Engineer: The target is a CdiI immunity protein domain-containing protein from Pseudomonas.

Target sequence: MTKSSDMVVLRSLLFVFDIENTIDEAREEVIVSKDINADSELVELFDSLLKSDFLIFQSHEREWFIERISFYLGEGANFDEIFSRITTYFDDDVKDQRHFMRVLLSCLKRYQSEGAENS

Starting minibinder: RRAAELAREAESAEVKLARLERFLEEFKGVKGLSPLAIESPASQFRIMVDKFKEQHKDEEDRAAARGLLEEVERVARERQ

Structure prediction before any mutation:
Amino acid sequence: MTKSSDMVVLRSLLFVFDIENTIDEAREEVIVSKDINADSELVELFDSLLKSDFLIFQSHEREWFIERISFYLGEGANFDEIFSRITTYFDDDVKDQRHFMRVLLSCLKRYQSEGAENS
Amino acid sequence: RRAAELAREAESAEVKLARLERFLEEFKGVKGLSPLAIESPASQFRIMVDKFKEQHKDEEDRAAARGLLEEVERVARERQ
Repeated sequence: MTKSSDMVVLRSLLFVFDIENTIDEAREEVIVSKDINADSELVELFDSLLKSDFLIFQSHEREWFIERISFYLGEGANFDEIFSRITTYFDDDVKDQRHFMRVLLSCLKRYQSEGAENS
Repeated sequence: RRAAELAREAESAEVKLARLERFLEEFKGVKGLSPLAIESPASQFRIMVDKFKEQHKDEEDRAAARGLLEEVERVARERQ
């Protein structure tokens, strides 16, 4: 699997925020209300809108997402192939793409741990 | 972000189809994933195509978008 192929799949996690995703006004309002460059607000956004989509995946698929994001952060990779390919409802630009991905990774690890406890 | 959404909607069918074609090219490189992880981006492509077809009524444009979706779905099936 190439980096580009991984990024297509990783990018799909963020589709809930993509303007190509047809969403209702309530979801759009939640997205625009958060400062995605403030960690606590970004976490709230992931918890409210991304967590449920992530938990639909099987456990080994969730581990794949976690492992791949961790791998690319550890290599010092940029995430331009994600952020240059989406346009989101975010009210602000993502100031630090790698930090955004670190916060996401932290959330995914928590969701996976919670899902394993309940299974 | 309403402004970005309106700007995206105002783009020509040609520009939107080129974006869908780029997605297909990227998706063809995806290998070795479980069916659900491959299906996630494929399902999202279906949403993008449905939105395109809602915005553009020209039958040639709609047929082009449908053809791209059929190809994404074929590739996804081959990877299962």

Analyst: The structures and binding effects here are model predictions, so experiments might show something different.

Engineer: What does Q44->M do in the binder's third helix?

Analyst: It is expected to hurt. Binder Q44 lies against target S12 and F15 and hydrogen bonds to the S12 backbone. The methionine mutant cannot be placed reliably, so its contacts offer no explanation.

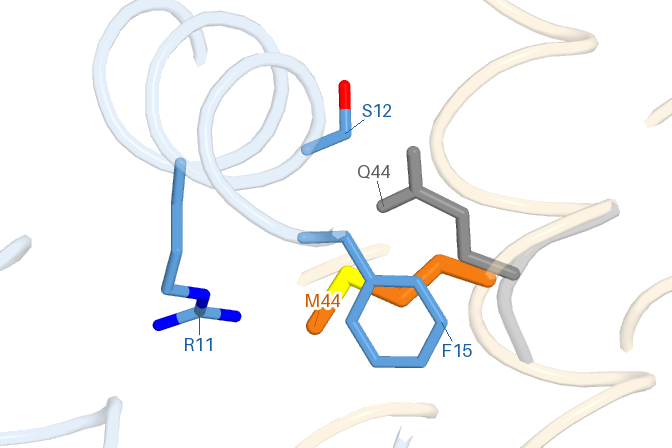
Q44->M near target R11, S12 and F15, with the old side chain gray, the new one orange and target residues blue. Only one of the repeated predictions is pictured each time, with dashes for its possible hydrogen bonds; the text counts only contacts that most of the models share.

Engineer: And L36->Q, in the same helix?

Analyst: That replacement is predicted to be harmless, with no gain either. Glutamine keeps leucine's contact with target F57 but loses those with E61, including a backbone hydrogen bond. Binder A37 now leans on target E61, which may compensate. The starting design remains the running best.

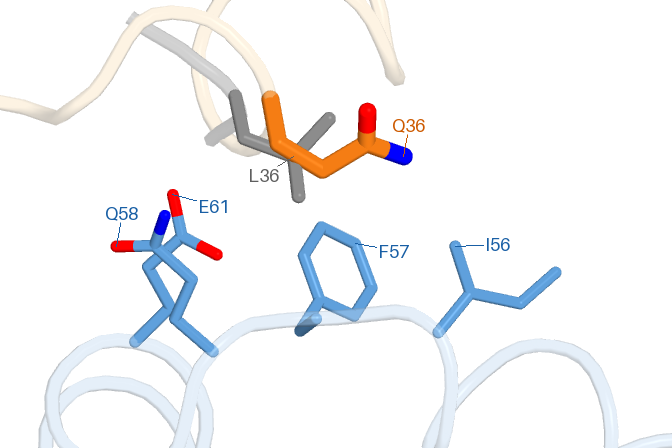
L36->Q beside target I56, F57, Q58 and E61.

Engineer: How about Q44->S?

Analyst: Predicted binding is about unchanged, so Q44 stays. Serine still touches target F15 while giving up S12, which suggests that the hydrogen bond to S12 is dispensable.

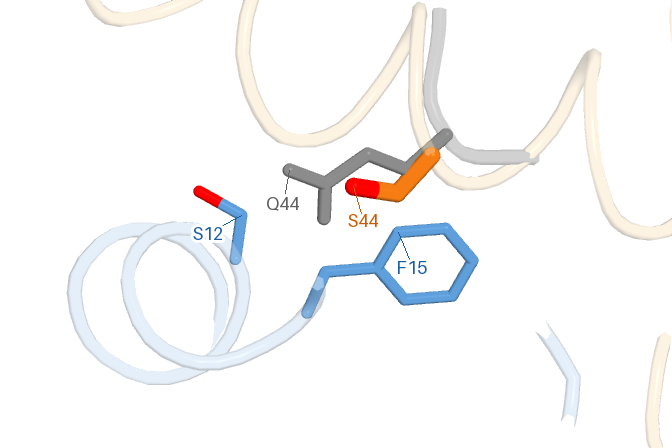
Q44->S with target S12 and F15.

Engineer: What happens with K16->R, in the second helix?

Analyst: It is predicted to boost binding greatly. Lysine has no lasting contact with the target, whereas arginine forms a salt bridge to target E20, plausibly because its broad charged tip reaches farther. Other contacts adjust too, with binder E5 meeting target I19 and binder F23 meeting target V8. This mutant becomes the running best.

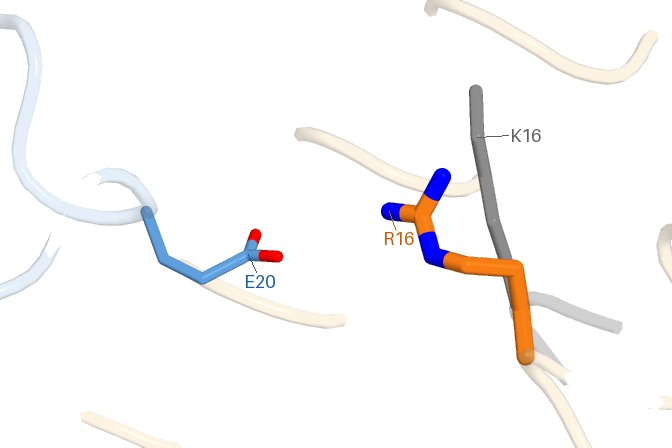
K16->R with target E20.

Engineer: With R16 in place, what about F23->Y?

Analyst: It is predicted to be harmful. Phenylalanine rests on target V8, and tyrosine exchanges that for a hydrogen bond to the backbone of target R85. The polar bond apparently does not repay the lost hydrophobic contact. Backbone hydrogen bonds from binder E26 and A37 also disappear.

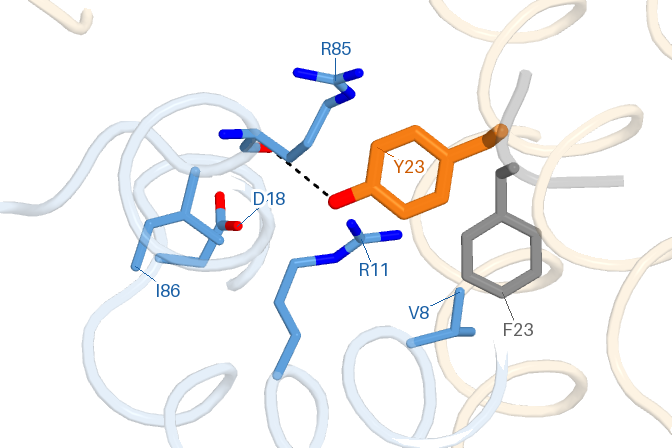
F23->Y among target V8, R11, D18, R85 and I86.

Engineer: And M48->E, in the third helix?

Analyst: This one is predicted to diminish binding. Both side chains sit against target E20, but glutamate also brings a negative charge close to target D18. Such acidic surroundings probably suit neutral methionine better.

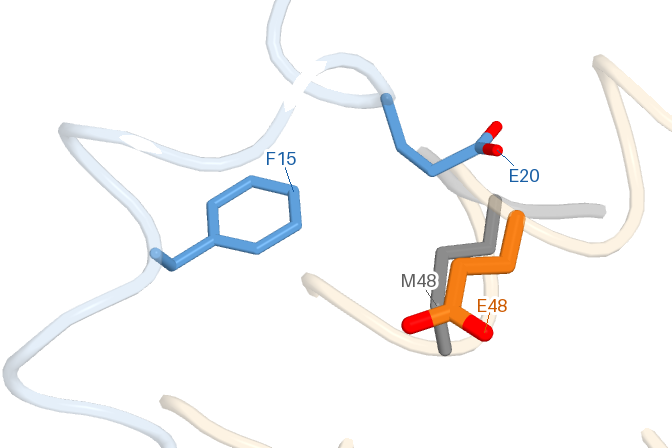
M48->E near target F15 and E20.

Engineer: What does R22->D do in the second helix?

Analyst: It is expected to hurt badly. Binder R22 lies along target R85 despite their shared charge, while the short aspartate hardly reaches it. Binder Q44 also lets go of target S12. Arginines can stack against each other, so close contact may matter more here than opposite charge.

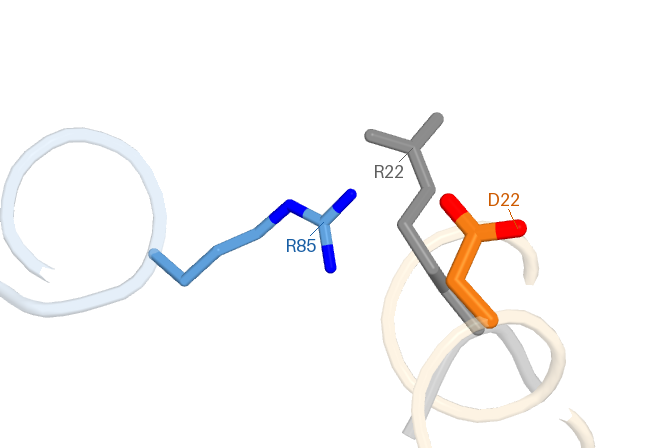
R22->D with target R85.

Engineer: How does L33->K fare, in the loop between the second and third helices?

Analyst: It is predicted to be harmful. Leucine nestles among target M1, V9 and W64, while lysine finds no stable partner. The likely reason is that this hydrophobic patch offers nothing to a charged tip that prefers water.

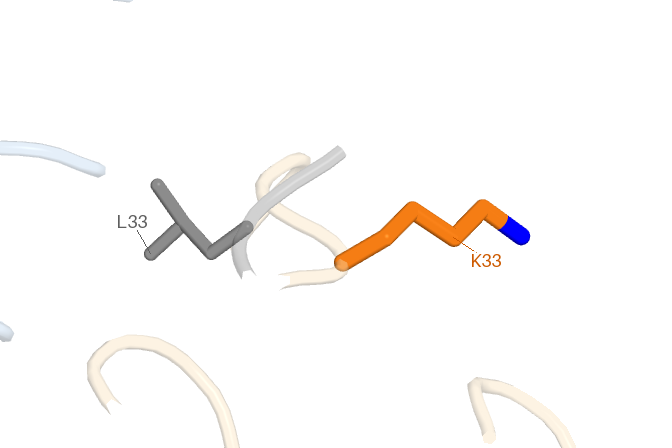
L33->K, with the old binder laid onto the new pose.

Engineer: What about Q44->R?

Analyst: Arginine there is predicted to diminish binding sharply. Glutamine touches target S12 and F15, but this mutant has no trustworthy pose to compare. Since serine is tolerated and both methionine and arginine fare worse, the site may lack room for longer side chains.

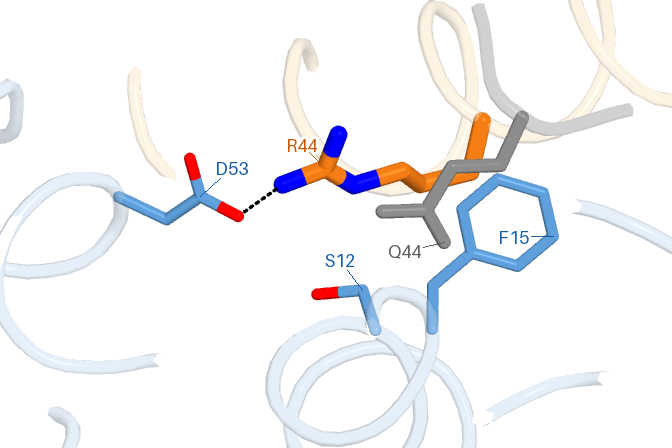
Q44->R near target S12, F15 and D53.

Engineer: And F23->D?

Analyst: That is expected to hurt. Aspartate loses phenylalanine's contact with target V8 and makes no steady one of its own, and binder V30 slips off target M1 and V9. Together with the tyrosine mutant, this suggests a preference for a wholly nonpolar side chain here.

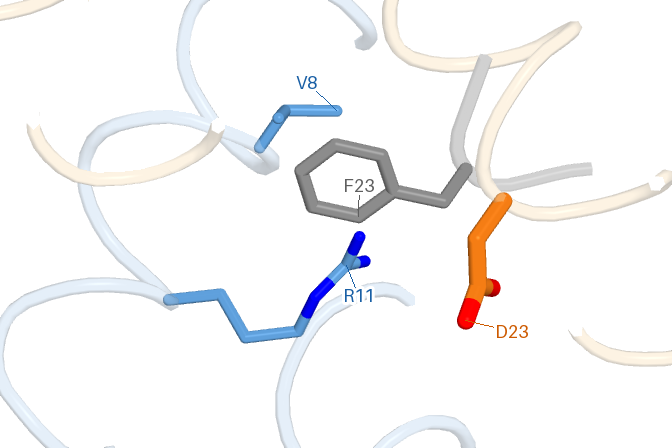
F23->D beside target V8 and R11.

Engineer: What comes of A37->L, early in the third helix?

Analyst: It is predicted to be helpful. Alanine touches only target E61, whereas leucine also reaches V9, F57, W64 and F65. It seems to fill a largely aromatic hollow that a methyl group leaves empty. Binder Q44 loses target S12, which now hydrogen bonds to binder S40. L37 joins R16 in the running best.

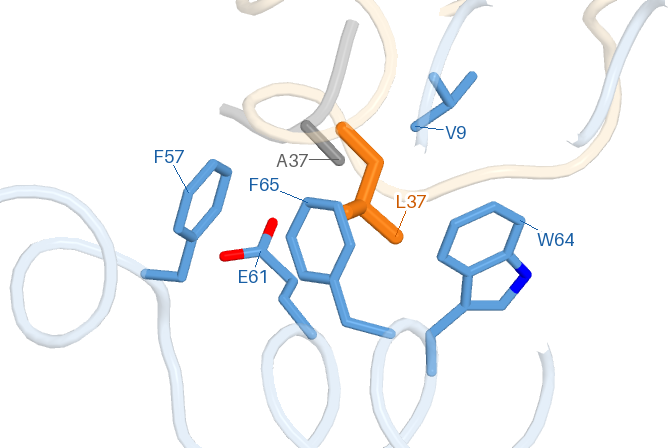
A37->L among target V9, F57, E61, W64 and F65.

Engineer: How about L36->R + S40->A + K51->H, all in that helix?

Analyst: Together they are expected to help. Binder R36 keeps leucine's contacts with target F57 and E61 and adds a salt bridge to E61. Binder A40 stays on target F57 without serine's hydrogen bond to S12, and histidine touches target E20 as lysine does. The salt bridge is a plausible contributor, but no single replacement can take the credit. All three enter the running best.

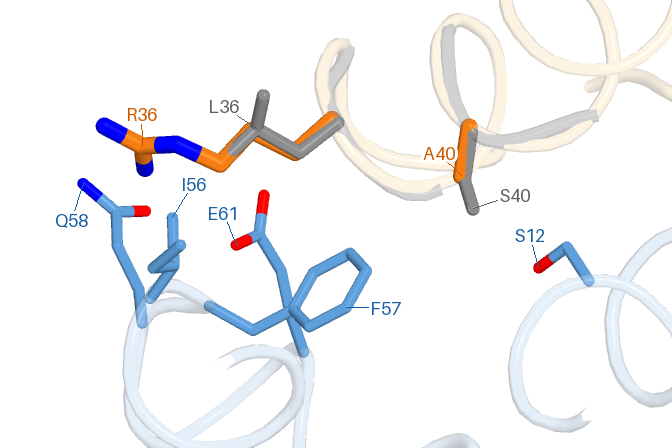
L36->R + S40->A near target S12, I56, F57, Q58 and E61.

Engineer: What about E26->D + V30->N + R36->L?

Analyst: The combination is predicted to be very harmful. Binder E26 forms salt bridges with target R11 and R85, and the shorter aspartate keeps only the one to R85. Binder V30 sits against target S5 and V9, which asparagine merely grazes. Leucine gives up the salt bridge to target E61. Any of these losses could contribute.

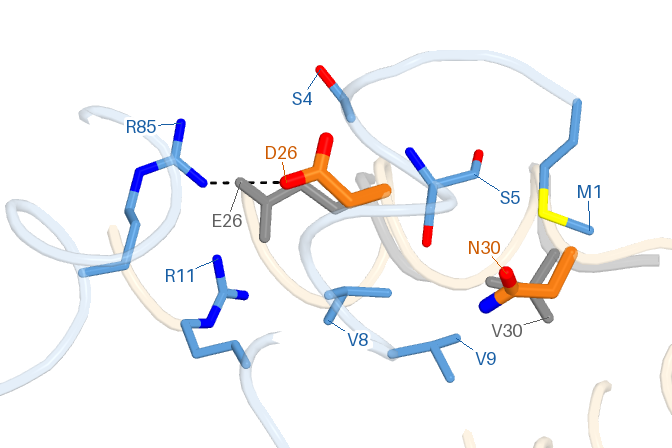
E26->D + V30->N near target S5, V8, V9, R11 and R85.

Engineer: And P41->N, in the third helix?

Analyst: It is expected to hurt a great deal. Proline's ring presses against target V9, whereas asparagine only brushes target S12. Binder F23 also loses target V8. The compact, nonpolar ring may both suit this surface and hold the backbone in a useful shape.

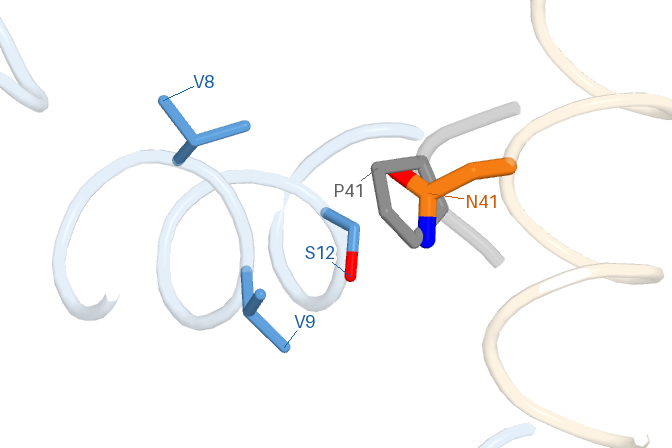
P41->N with target V8, V9 and S12.

Engineer: What does E26->Q do?

Analyst: It is predicted to diminish binding. Glutamine stays against target V8 and hydrogen bonds to S4 and R11, but cannot form glutamate's salt bridges with target R11 and R85. The two side chains are similar in size, so the charge probably matters, even with acidic target E81 nearby.

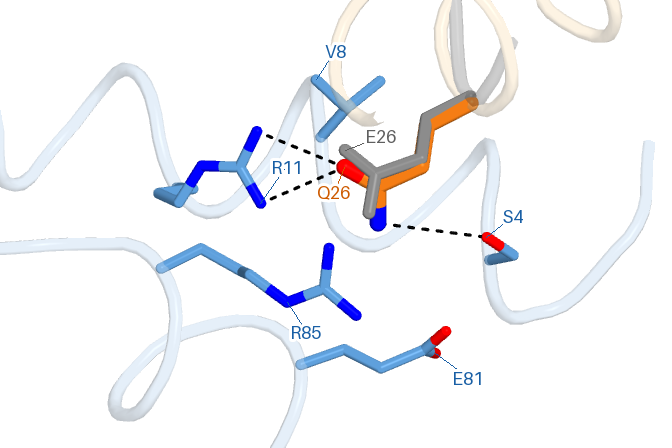
E26->Q among target S4, V8, R11, E81 and R85.

Engineer: How does R1->K + R36->L + H51->I fare?

Analyst: This mutant is predicted to be strongly harmful. Lysine scarcely reaches target D91, the salt bridge partner of binder R1. Leucine loses the salt bridge to target E61, and isoleucine meets target N21 and I23 instead of E20. The whole binder shifts, separating its E5 from target Y89 and breaking the salt bridge from its R8 to target E20. The effect cannot be pinned on one replacement.

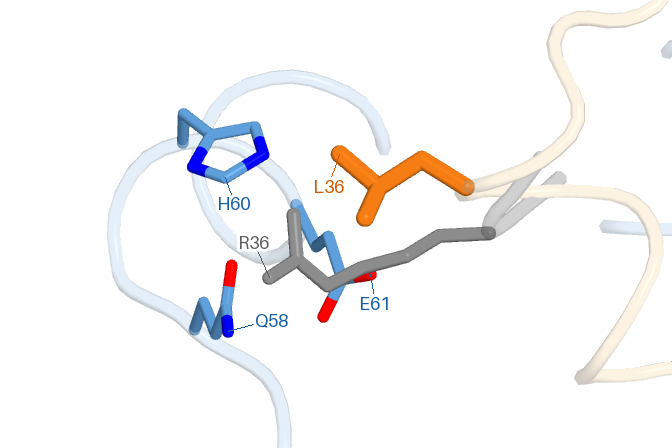
R36->L near target Q58, H60 and E61, with the old binder laid onto the new pose.

Engineer: And E5->G + R8->N + E26->L?

Analyst: These are expected to hurt as a set. In the first helix, glycine loses glutamate's hydrogen bond to target Y89, and asparagine loses arginine's salt bridge to target E20 and hydrogen bond to T87. Leucine still touches target V8 but cannot pair with R11 or R85. Polar links go at each site, so their separate costs are unclear.

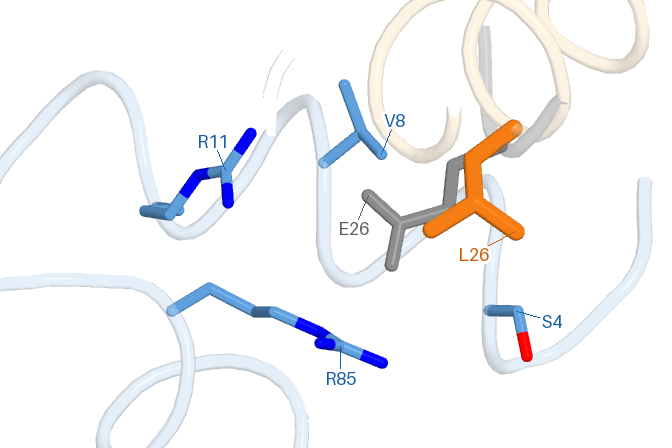
E26->L beside target S4, V8, R11 and R85.

Engineer: What happens with E5->R + L33->Y + L37->R?

Analyst: The set is predicted to diminish binding. Binder R5 gains a salt bridge to target E28 but loses Y89. Tyrosine keeps leucine's partners and adds hydrogen bonds to target D6. Binder R37 loses target E61 and places a charge among V9, F57, W64 and F65. Burying that charge might outweigh the new bonds, though this mutant does not isolate it.

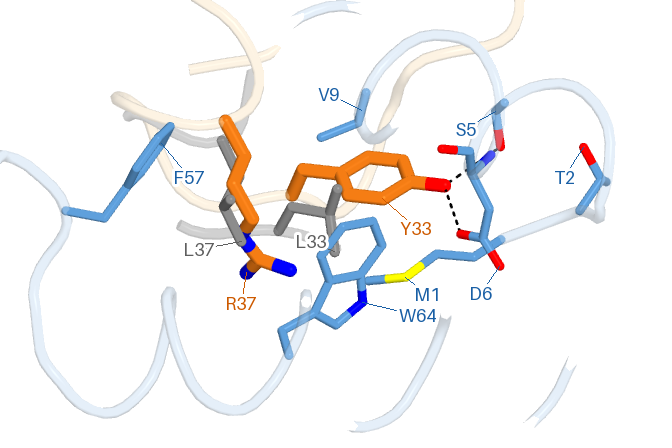
L33->Y + L37->R near target M1, S5, D6, V9, F57 and W64.

Engineer: What about R8->M?

Analyst: It is predicted to be harmless but no improvement, so R8 stays. Methionine lies against target I19, E20 and T87 without arginine's salt bridge or hydrogen bond. A long side chain covering that surface may be enough.

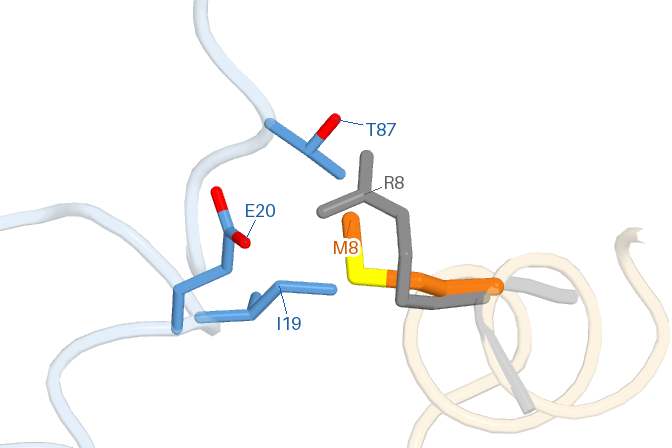
R8->M with target I19, E20 and T87.

Engineer: Which design comes out best overall?

Analyst: The one carrying K16->R + L36->R + A37->L + S40->A + K51->H. It is predicted to bind far better than the start, and its interface is modelled with confidence.

Its sequence: RRAAELAREAESAEVRLARLERFLEEFKGVKGLSPRLIEAPASQFRIMVDHFKEQHKDEEDRAAARGLLEEVERVARERQ

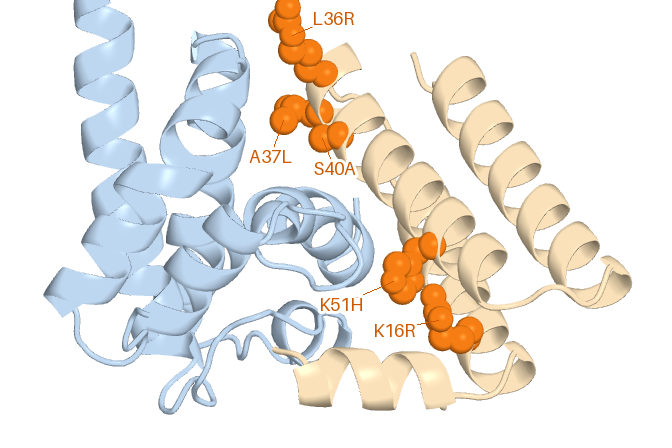
The whole final complex, with the target pale blue, the binder pale orange and side chains that differ from the start as orange spheres.

Engineer: What does this target want from a binder?

Analyst: The predictions favor hydrophobic contacts flanked by long, charged side chains. Binder L37 fills the patch around target V9, F57, W64 and F65, with binder L33 and P41 also on V9 and binder F23 on target V8. For charge pairing, they favor binder R16 facing target E20 and binder E26 between target R11 and R85. Binder R36 pairs with target E61, though its support comes only from combined replacements.

They disfavor polar replacements at binder positions 23, 33 and 41, longer side chains at 44, and an acid at 48. Charge alone is an unreliable guide: binder R22 is strongly preferred over aspartate beside target R85, while binder R8 can trade its salt bridge for methionine's nonpolar contact with little predicted change.